# An antibody Fv against thioredoxin, swap by swap

The starting design is an antibody Fv that sits across helices and strands of a thioredoxin from Marinifilaceae. All structures and binding effects described here come from computation rather than measurement.

Target sequence: MRKIESAQELDNLLKEDKAIMLDFYADTCPPCQALMPTIEKLAEEYKGKIDIQKVDVHKFPKLRTKYGIGSIPTLLFIKESEIVDKTVGVIAESALKEKLDNLLHA

Starting design: VH: QVQLVQSGAEVKKPGASVKVSCKASGYIFTWYTINWVRQAPGQGLEWMGEINLVNGIAYYDEKFQGRVTMTRDTSISTAYMELSRLRSDDTAVYYCARDPLVPPIGLNYWGQGTTVTVSS VL: DIQMTQSPSFLSASVGDRVTITCRASQSIGKWLAWYQQKPEKAPKRLIYKASTLQSGVPSRFSGSGSGTEFTLTISSLQPEDFATYYCQQSELLPLTFGQGTKLEIK

The predicted pose of the binder on its target:
Amino acid sequence: MRKIESAQELDNLLKEDKAIMLDFYADTCPPCQALMPTIEKLAEEYKGKIDIQKVDVHKFPKLRTKYGIGSIPTLLFIKESEIVDKTVGVIAESALKEKLDNLLHA
Amino acid sequence: QVQLVQSGAEVKKPGASVKVSCKASGYIFTWYTINWVRQAPGQGLEWMGEINLVNGIAYYDEKFQGRVTMTRDTSISTAYMELSRLRSDDTAVYYCARDPLVPPIGLNYWGQGTTVTVSS
Amino acid sequence: DIQMTQSPSFLSASVGDRVTITCRASQSIGKWLAWYQQKPEKAPKRLIYKASTLQSGVPSRFSGSGSGTEFTLTISSLQPEDFATYYCQQSELLPLTFGQGTKLEIK
């Protein structure tokens, strides 16, 4: 699963006409770390269909502020450069799969 | 049914201020920016600025720096634009319009416009 | 700032004609261009975004093309309701900027 390394990289990603999920996280966030194995599994399962990437909120505080990321983990679901869904906190794999499937067919 | 509904027409004297409201409904307010665009009689569209509705940070066109203030109240899904030290060439229709918070793709929904007339 | 220049500023055409309006950016804006239609005393309506993507509900006689610095809006068969002013607008960089407009009159 790819990690965002610059604000410009994220901007370029979001300009692409595709389905994207962003995981806003921190290394010091136990719920974020508990969710990570599920996200990594689904990133492989949806490879080539949904671009799943993670954003370190401590490294990128301006991105946290721009997108209104309070509690972490927060997942943003984006299609055609628009936010179409958001989740806060740990989410079960089946519920996350449902949201990813909705994103593909949106 | 996305809607942006603006406050009513205003008549002002030079030197006064005007504050226009823009109430949003039918979508998640903070997932978009609100942009303000004006149009003087017989003229083209002039972008004034945008506001991030999550953090309240605004970016203003340099032409309006020092005279314009854009704010919001997320509890009532309403954005505001205040223009101070009005002069006759501020007579225009003022529109609010939304653009996605992610990379901008254009102003897909517009308010009905608010006519502001500045005359002595 | 990115300057947007439209041509022509004024166009007169008959129902059924094919019309083309061009928009030039002072620097590359990729595909980040929108087209708007504005009828008298109405708010603008977005027709096209990302240079060529047609807004839902817009008739298929409207199309957009271009990238970088040169863009076109085409109306393939002009209808009476297409009398309006058309604007392009770049969304690559702040401040957002509009072209000066093209007023289209129907004969």
């Amino acid at each position: 699963m790819r990690k965002i390394e610059s604000a410009q990289e994220l901007d370029n990603l979001l300009k692409e006409d595709k389905a994207i999920m962003l995981d806003f996280y921190a290394d010091t966030c136990p719920p974020c770390q508990a969710l990570m194995p599920t996200i990594e599994k689904l990133a492989e399962e949806y490879k080539g269909k949904i671009d799943i990437q993670k954003v370190d909120v401590h490294k990128f505080p301006k991105l946290r502020t721009k997108y209104g990321i309070g509690s972490i983990p927060t997942l943003l679901f984006i299609k055609e450069s628009e936010i179409v869904d958001k989740t806060v906190g740990v989410i079960a794999e089946s519920a996350l799969k449902e949201k990813l499937d909705n994103l593909l067919h949106a | 049914q996305v809607q942006l509904v603006q406050s009513g027409a205003e008549v002002k004297k030079p030197g006064a201020s005007v504050k226009v409201s823009c109430k949003a409904s039918g979508y998640i307010f903070t997932w978009y920016t609100i942009n303000w665009v004006r149009q003087a009689p017989g003229q083209g569209l002039e972008w004034m600025g945008e506001i991030n509705l999550v953090n309240g940070i605004a970016y203003y066109d340099e032409k309006f720096q020092g005279r314009v203030t854009m704010t919001r109240d997320t509890s009532i899904s309403t954005a505001y634009m205040e223009l101070s030290r009005l002069r006759s060439d501020d007579t225009a229709v003022y529109y609010c319009a939304r653009d996605p918070l992610v990379p901008p793709i254009g102003l897909n929904y517009w308010g009905q416009g608010t006519t502001v007339t500045v005359s002595s | 700032d990115i300057q947007m220049t439209q041509s022509p500023s004024f166009l007169s055409a008959s129902v059924g004609d094919r019309v083309t309006i061009t928009c030039r950016a002072s620097q590359s804006i990729g595909k980040w261009l929108a087209w708007y239609q504005q009828k008298p005393e109405k708010a603008p309506k977005r027709l096209i975004y990302k240079a060529s993507t047609l807004q839902s509900g817009v008739p298929s006689r409207f199309s957009g093309s271009g990238s970088g610095t040169e863009f076109t809006l085409t109306i393939s068969s002009l209808q009476p309701e297409d009398f309006a002013t058309y604007y392009c607008q770049q969304s690559e960089l702040l401040p957002l900027t509009f072209g000066q407009g093209t007023k289209l009159e129907i004969k």

Numbering runs sequentially along each chain, without an antibody numbering scheme. At the centre, heavy-chain CDR-H3 lies against target Leu14, Lys15, Lys66, Tyr67 and Ser81 through Ile83. CDR-H1 follows the target strand from Glu82 to Asp85, CDR-H2 meets target Thr65 and Lys66, and the light chain reaches target Lys15 and Ser81.

Each candidate makes one swap in the parent sequence, meaning the best design so far, and is compared with it. A swap is carried forward only where stated.

## The heavy-chain loops

Heavy-chain Val54 grazes target Thr65 through Gly68. Does V54Y cost us anything in binding?

Prediction: Yes, much of the modelled binding is lost. No reliable pose emerges, so the cause is uncertain, but a tyrosine ring may need more room than this helix end allows.

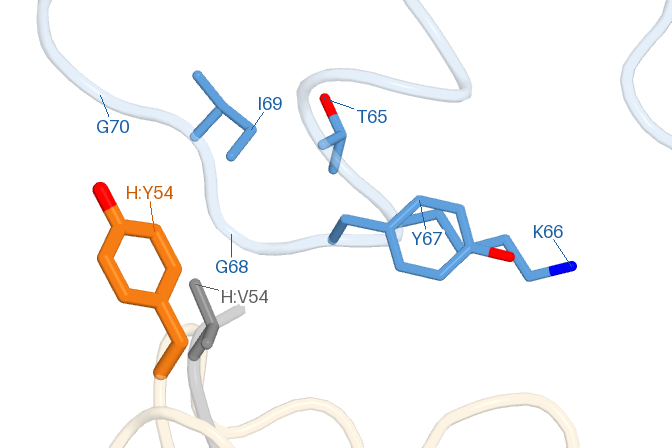
Heavy-chain V54Y near target Thr65 through Gly70, with the old side chain gray, the new one orange and target residues blue. The close-ups each come from a single predicted structure, whose polar contacts are dashed; a bond that most other predictions lack is treated as absent in the text.

Heavy-chain Leu101 rests against target Lys66 and Tyr67. Does the L101Y candidate lose or gain affinity relative to the parent sequence?

Prediction: It is expected to lose a great deal. The complex cannot be placed with confidence; a rigid, hydroxyl-tipped ring may fit poorly where branched leucine sits.

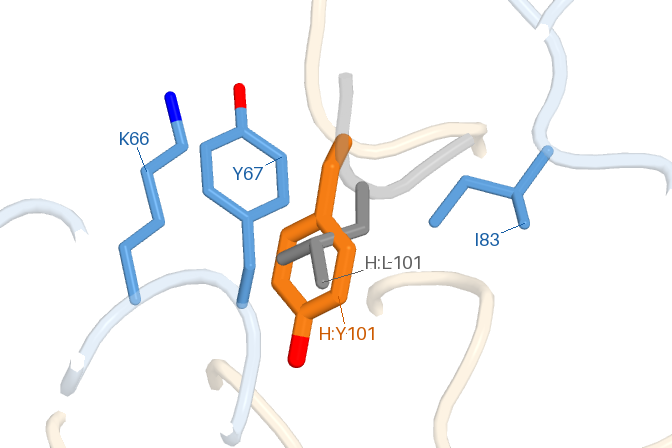
Heavy-chain L101Y laid onto the parent's pose, with target Lys66, Tyr67 and Ile83.

Heavy-chain L101F replaces the same leucine, beside target Lys66 and Tyr67, with a ring that has no hydroxyl. Does it compromise binding?

Prediction: Yes, computed binding is severely compromised, with no dependable pose. Since both rings fare badly, size or shape is a likelier cause than polarity.

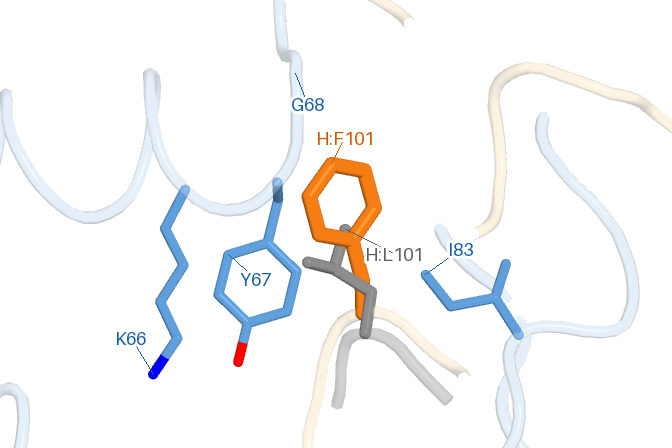
Heavy-chain L101F with target Lys66, Tyr67, Gly68 and Ile83.

Heavy-chain Ile105 leans on target Ser81. Is binding preserved in the I105Y candidate?

Prediction: No, predicted binding is sharply reduced. The new contacts are unresolved, though the longer side chain could crowd this target loop.

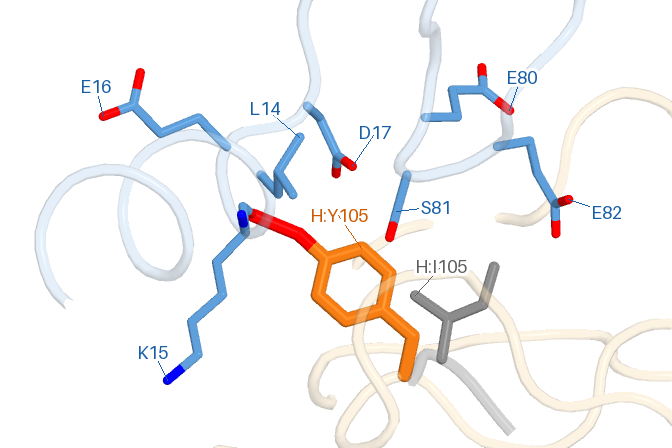
Heavy-chain I105Y with target Leu14 through Asp17 and Glu80 through Glu82.

Heavy-chain V54L adds one carbon to the valine that skims target Thr65 through Gly68. Would it count as an affinity-maturing swap?

Prediction: No, it greatly erodes expected affinity and leaves no trustworthy pose. Taken with tyrosine, this suggests little tolerance for anything larger than valine.

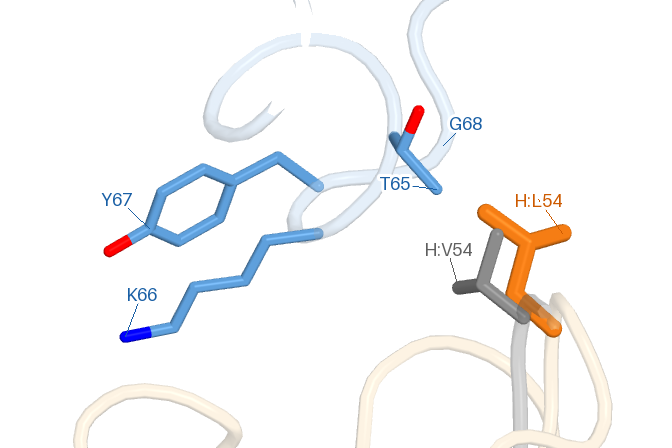
Heavy-chain V54L laid onto the parent's pose, with target Thr65 through Gly68.

## The light-chain edge

Light-chain Lys50 hydrogen-bonds to target Ser81. Is the K50E candidate the better binder here?

Prediction: No, it is predicted to be far worse, and its placement is uncertain. Glutamate cannot donate that hydrogen bond, and nearby target Asp17 and Glu80 probably repel it.

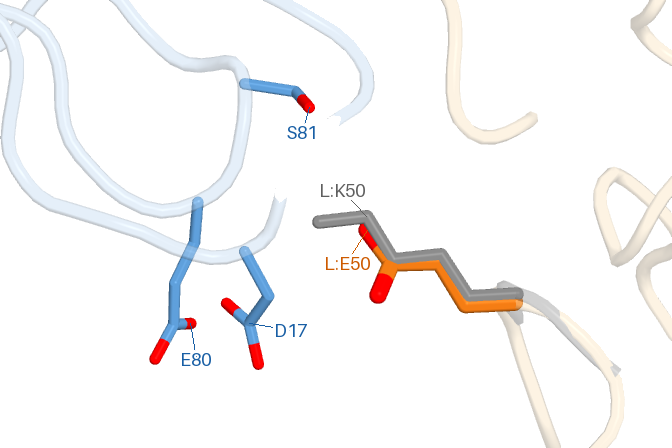
Light-chain K50E laid onto the parent's pose, with target Asp17, Glu80 and Ser81.

Light-chain Trp32 lies against target Lys15. Does W32E cost us any binding?

Prediction: Yes, the computed loss is large, and no convincing pose appears. Opposite charges look attractive, but lysine also has a hydrocarbon stem, which may need a nonpolar partner. Light-chain Glu92 already pairs with its charge in the parent sequence.

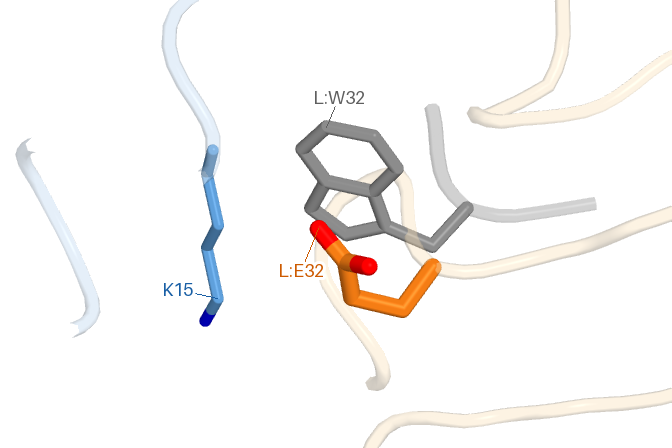
Light-chain W32E with target Lys15.

Light-chain Thr53 makes no lasting contact with the target. Does the T53K candidate lose or gain affinity?

Prediction: It gains predicted affinity. The lysine reaches target Asp17, lying against it and forming a salt bridge. Length and positive charge probably put an idle position to work. T53K joins the parent sequence.

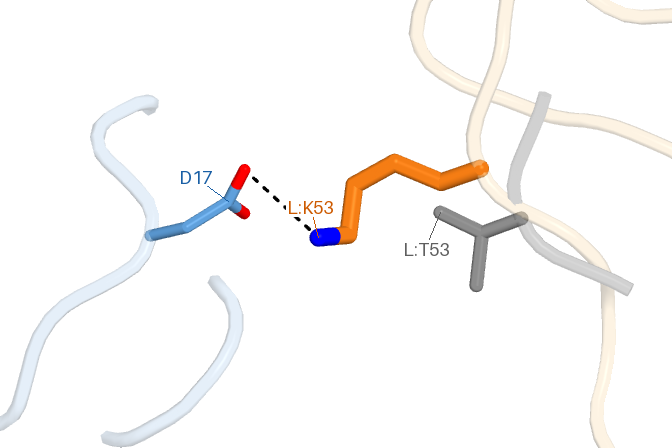
Light-chain T53K with target Asp17.

## Along the target strand and its neighbouring helices

Heavy-chain I105T puts a smaller, polar residue in place of the isoleucine touching target Ser81. Does it compromise binding?

Prediction: Yes, modelled binding weakens. Threonine only brushes target Ser81, although heavy-chain Pro103 gains contact there. Light-chain Lys50 loses a hydrogen bond to the target Lys15 backbone, and light-chain Lys53 stops packing against target Asp17. Isoleucine may help seat the neighbouring loops.

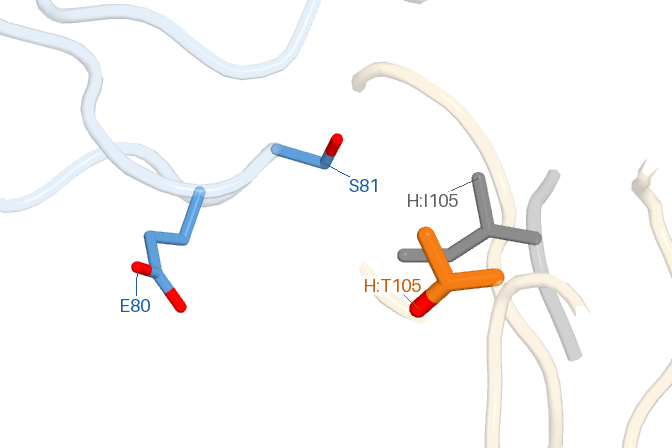
Heavy-chain I105T with target Glu80 and Ser81.

Heavy-chain Tyr32 lies against target Glu82 and hydrogen-bonds to it. Is binding preserved with Y32F?

Prediction: No, expected binding falls steeply, with no reliable pose. Only the hydroxyl is removed, which points to its hydrogen bond as important.

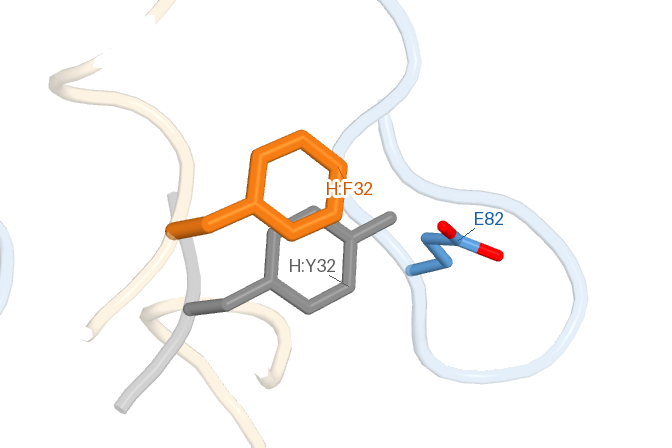
Heavy-chain Y32F with target Glu82.

Light-chain W32E again replaces the tryptophan beside target Lys15, now with light-chain Lys53 present. Would it mature affinity in this setting?

Prediction: No, it badly erodes computed affinity, and the pose is again unresolved. The added salt bridge apparently cannot make up for lost nonpolar contact.

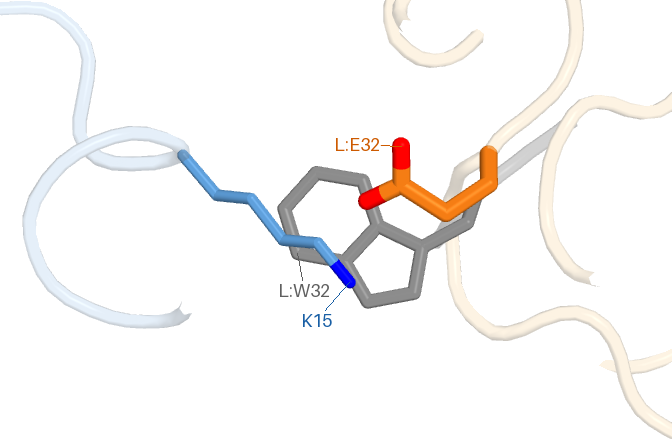
Light-chain W32E beside target Lys15.

Heavy-chain Trp31 covers target Ile83, Val84 and Asp85. Is the W31R candidate the better binder?

Prediction: No, it is predicted to be worse. Arginine keeps contact with target Ile83 and hydrogen-bonds to the target Val84 backbone, while heavy-chain Leu101 loses its packing against target Lys66. A broad ring seems to suit this strand better than a narrow, flexible chain.

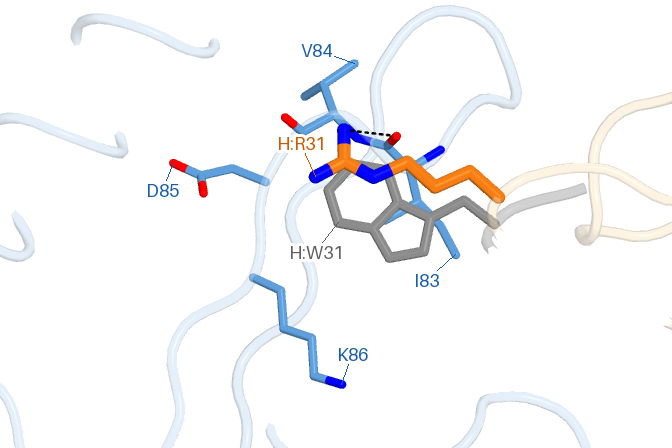
Heavy-chain W31R with target Ile83 through Lys86.

## CDR-H3 and its flanking loops

Heavy-chain L101W exchanges the leucine against target Lys66 and Tyr67 for tryptophan. Does it cost us binding?

Prediction: Yes, modelled binding drops heavily, and no dependable pose is found. As with phenylalanine and tyrosine, aromatic bulk is the likely problem.

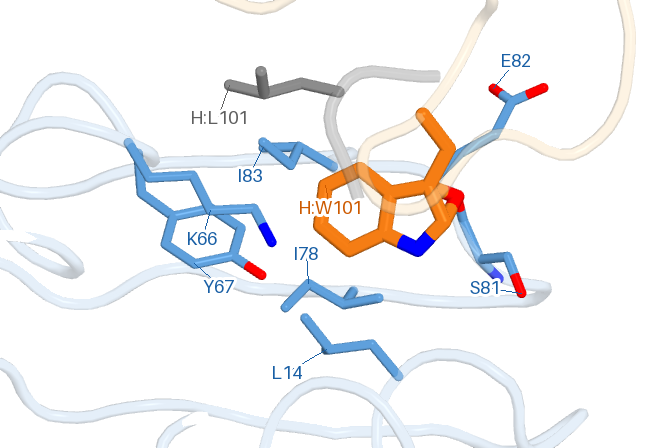
Heavy-chain L101W with target residues including Leu14, Lys66, Tyr67 and Ile83.

Heavy-chain L101S instead shrinks the leucine touching target Lys66 and Tyr67. Does this candidate lose or gain affinity?

Prediction: It loses predicted affinity. Serine leaves those partners to touch target Ser81 and hydrogen-bond to its backbone. Heavy-chain Trp31 gains contact with target Lys86, but heavy-chain Val102 loses target Leu14, and heavy-chain Tyr32 trades its bond to target Glu82 for one to the target Ile83 backbone. The new contacts apparently do not repay the loss of leucine's nonpolar fit.

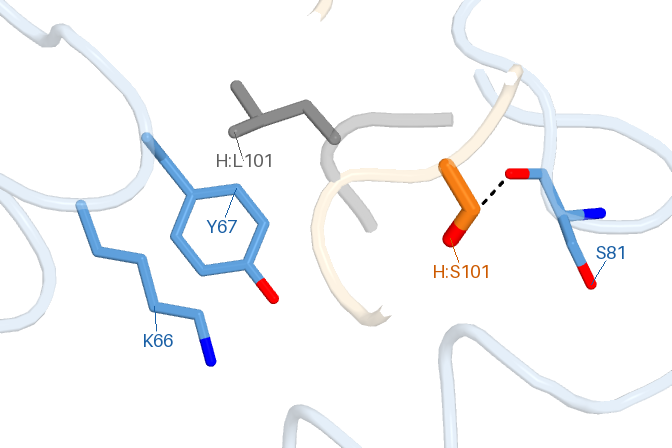
Heavy-chain L101S with target Lys66, Tyr67 and Ser81.

In the parent sequence, heavy-chain Pro103 sits against target Asp11, Leu14 and Lys15. Does P103I compromise binding?

Prediction: It doesn't; it greatly strengthens computed binding. Isoleucine contacts target Lys15 and Ser81, while heavy-chain Val102 gains packing against target Ile78 and a hydrogen bond from its own backbone to target Lys66. Heavy-chain Tyr32 and Ile105 lose packing against target Glu82 and Ser81 respectively, and light-chain Lys50 loses its bond to the target Lys15 backbone. Removing proline's constraint may let the loop settle more favorably. P103I joins the parent sequence.

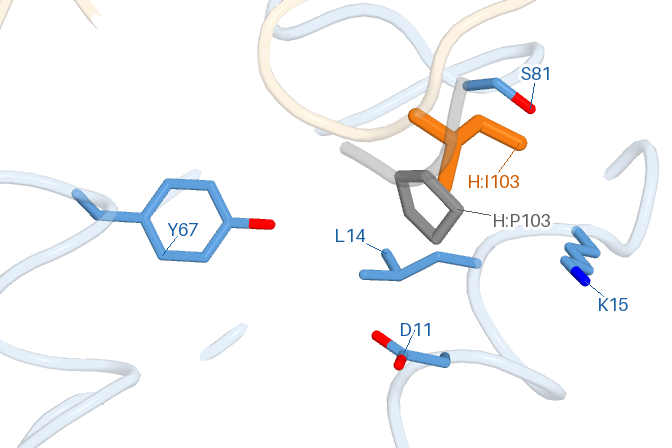
Heavy-chain P103I with target Asp11, Leu14, Lys15, Tyr67 and Ser81.

Heavy-chain Pro100 rests on target Glu82. Is binding preserved with P100T?

Prediction: Yes, expected binding is essentially preserved. Threonine gives up that contact for a hydrogen bond to the target Ser81 backbone, plausibly an even exchange. The parent sequence keeps proline.

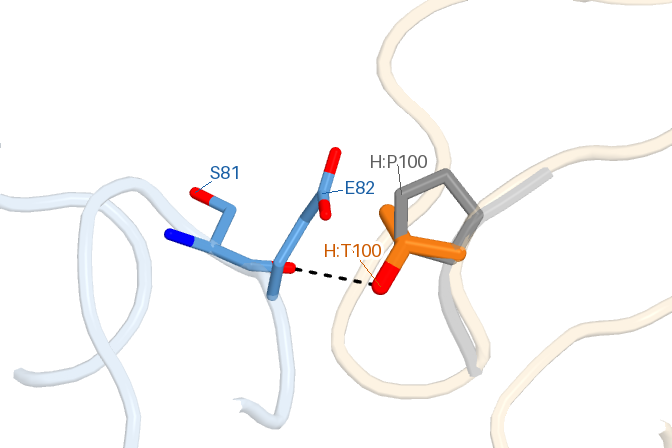
Heavy-chain P100T with target Ser81 and Glu82.

Light-chain W32M puts methionine where tryptophan meets target Lys15. Would this be an affinity-maturing swap?

Prediction: Yes, it raises modelled affinity. Methionine keeps the contact, light-chain Lys50 regains its bond to the target Lys15 backbone, and light-chain Lys53 gains packing against target Asp17. Heavy-chain Ile103 loses target Ser81, and light-chain Lys31 loses a salt bridge to target Asp17. A slimmer, still nonpolar side chain may let CDR-L2 fit more closely. W32M is carried forward.

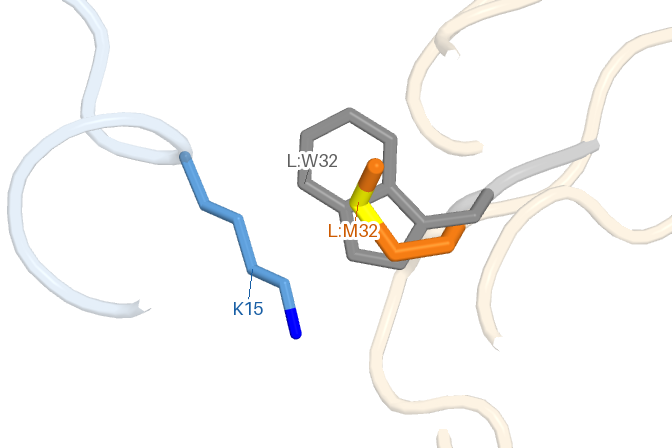
Light-chain W32M with target Lys15.

Heavy-chain Tyr32 still hydrogen-bonds to target Glu82. Is the Y32R candidate the better binder?

Prediction: No, it is predicted to be worse. Arginine forms a salt bridge with target Glu82, so the contacts alone do not explain the decline.

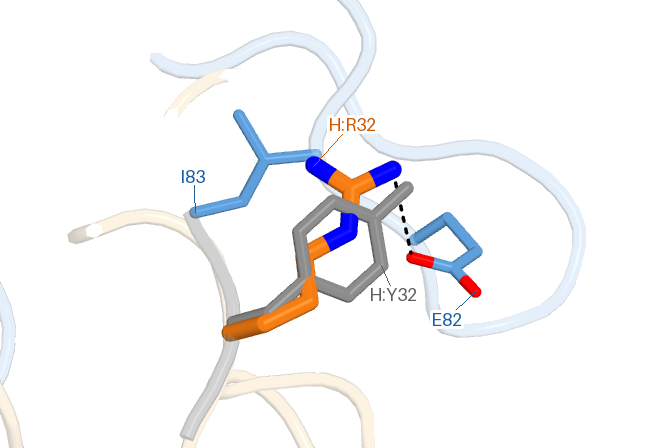
Heavy-chain Y32R with target Glu82 and Ile83.

## The whole interface

The best design combines heavy-chain P103I with light-chain T53K and W32M. It has a confidently modelled interface and is predicted to bind far better than the start.

Final design: VH: QVQLVQSGAEVKKPGASVKVSCKASGYIFTWYTINWVRQAPGQGLEWMGEINLVNGIAYYDEKFQGRVTMTRDTSISTAYMELSRLRSDDTAVYYCARDPLVIPIGLNYWGQGTTVTVSS VL: DIQMTQSPSFLSASVGDRVTITCRASQSIGKMLAWYQQKPEKAPKRLIYKASKLQSGVPSRFSGSGSGTEFTLTISSLQPEDFATYYCQQSELLPLTFGQGTKLEIK

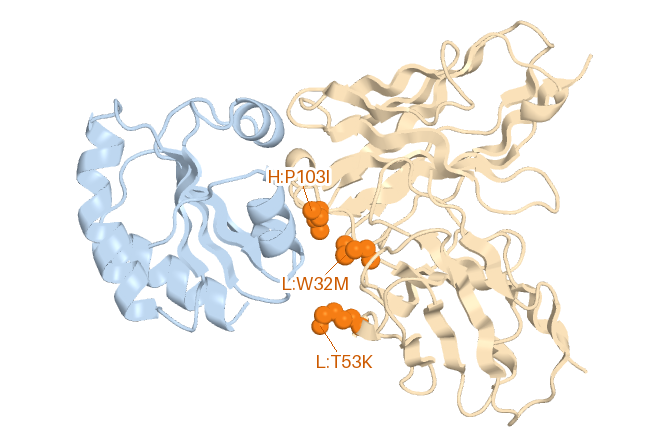
The whole final complex, with the target pale blue, the binder pale orange and side chains that differ from the start as orange spheres.

At the centre, the predictions favor branched, nonpolar heavy-chain residues: Leu101 against target Lys66 and Tyr67, Val102 against target Leu14, Ile78 and Ile83, and Ile103 against target Lys15. Along the target strand, they favor the broad ring of heavy-chain Trp31 and a hydrogen bond from heavy-chain Tyr32 to target Glu82. Heavy-chain position 100 accepts proline or threonine.

On the light chain, they favor lysines at positions 50 and 53 near target Asp17, and a flexible, nonpolar methionine at position 32 beside target Lys15, whose charge pairs with light-chain Glu92.

They disfavor glutamate at light-chain positions 32 and 50, arginine at heavy-chain positions 31 and 32, and loss of the heavy-chain Tyr32 hydroxyl. Size matters too: they argue against extra bulk at heavy-chain positions 54, 101 and 105, and against small polar residues at the latter two.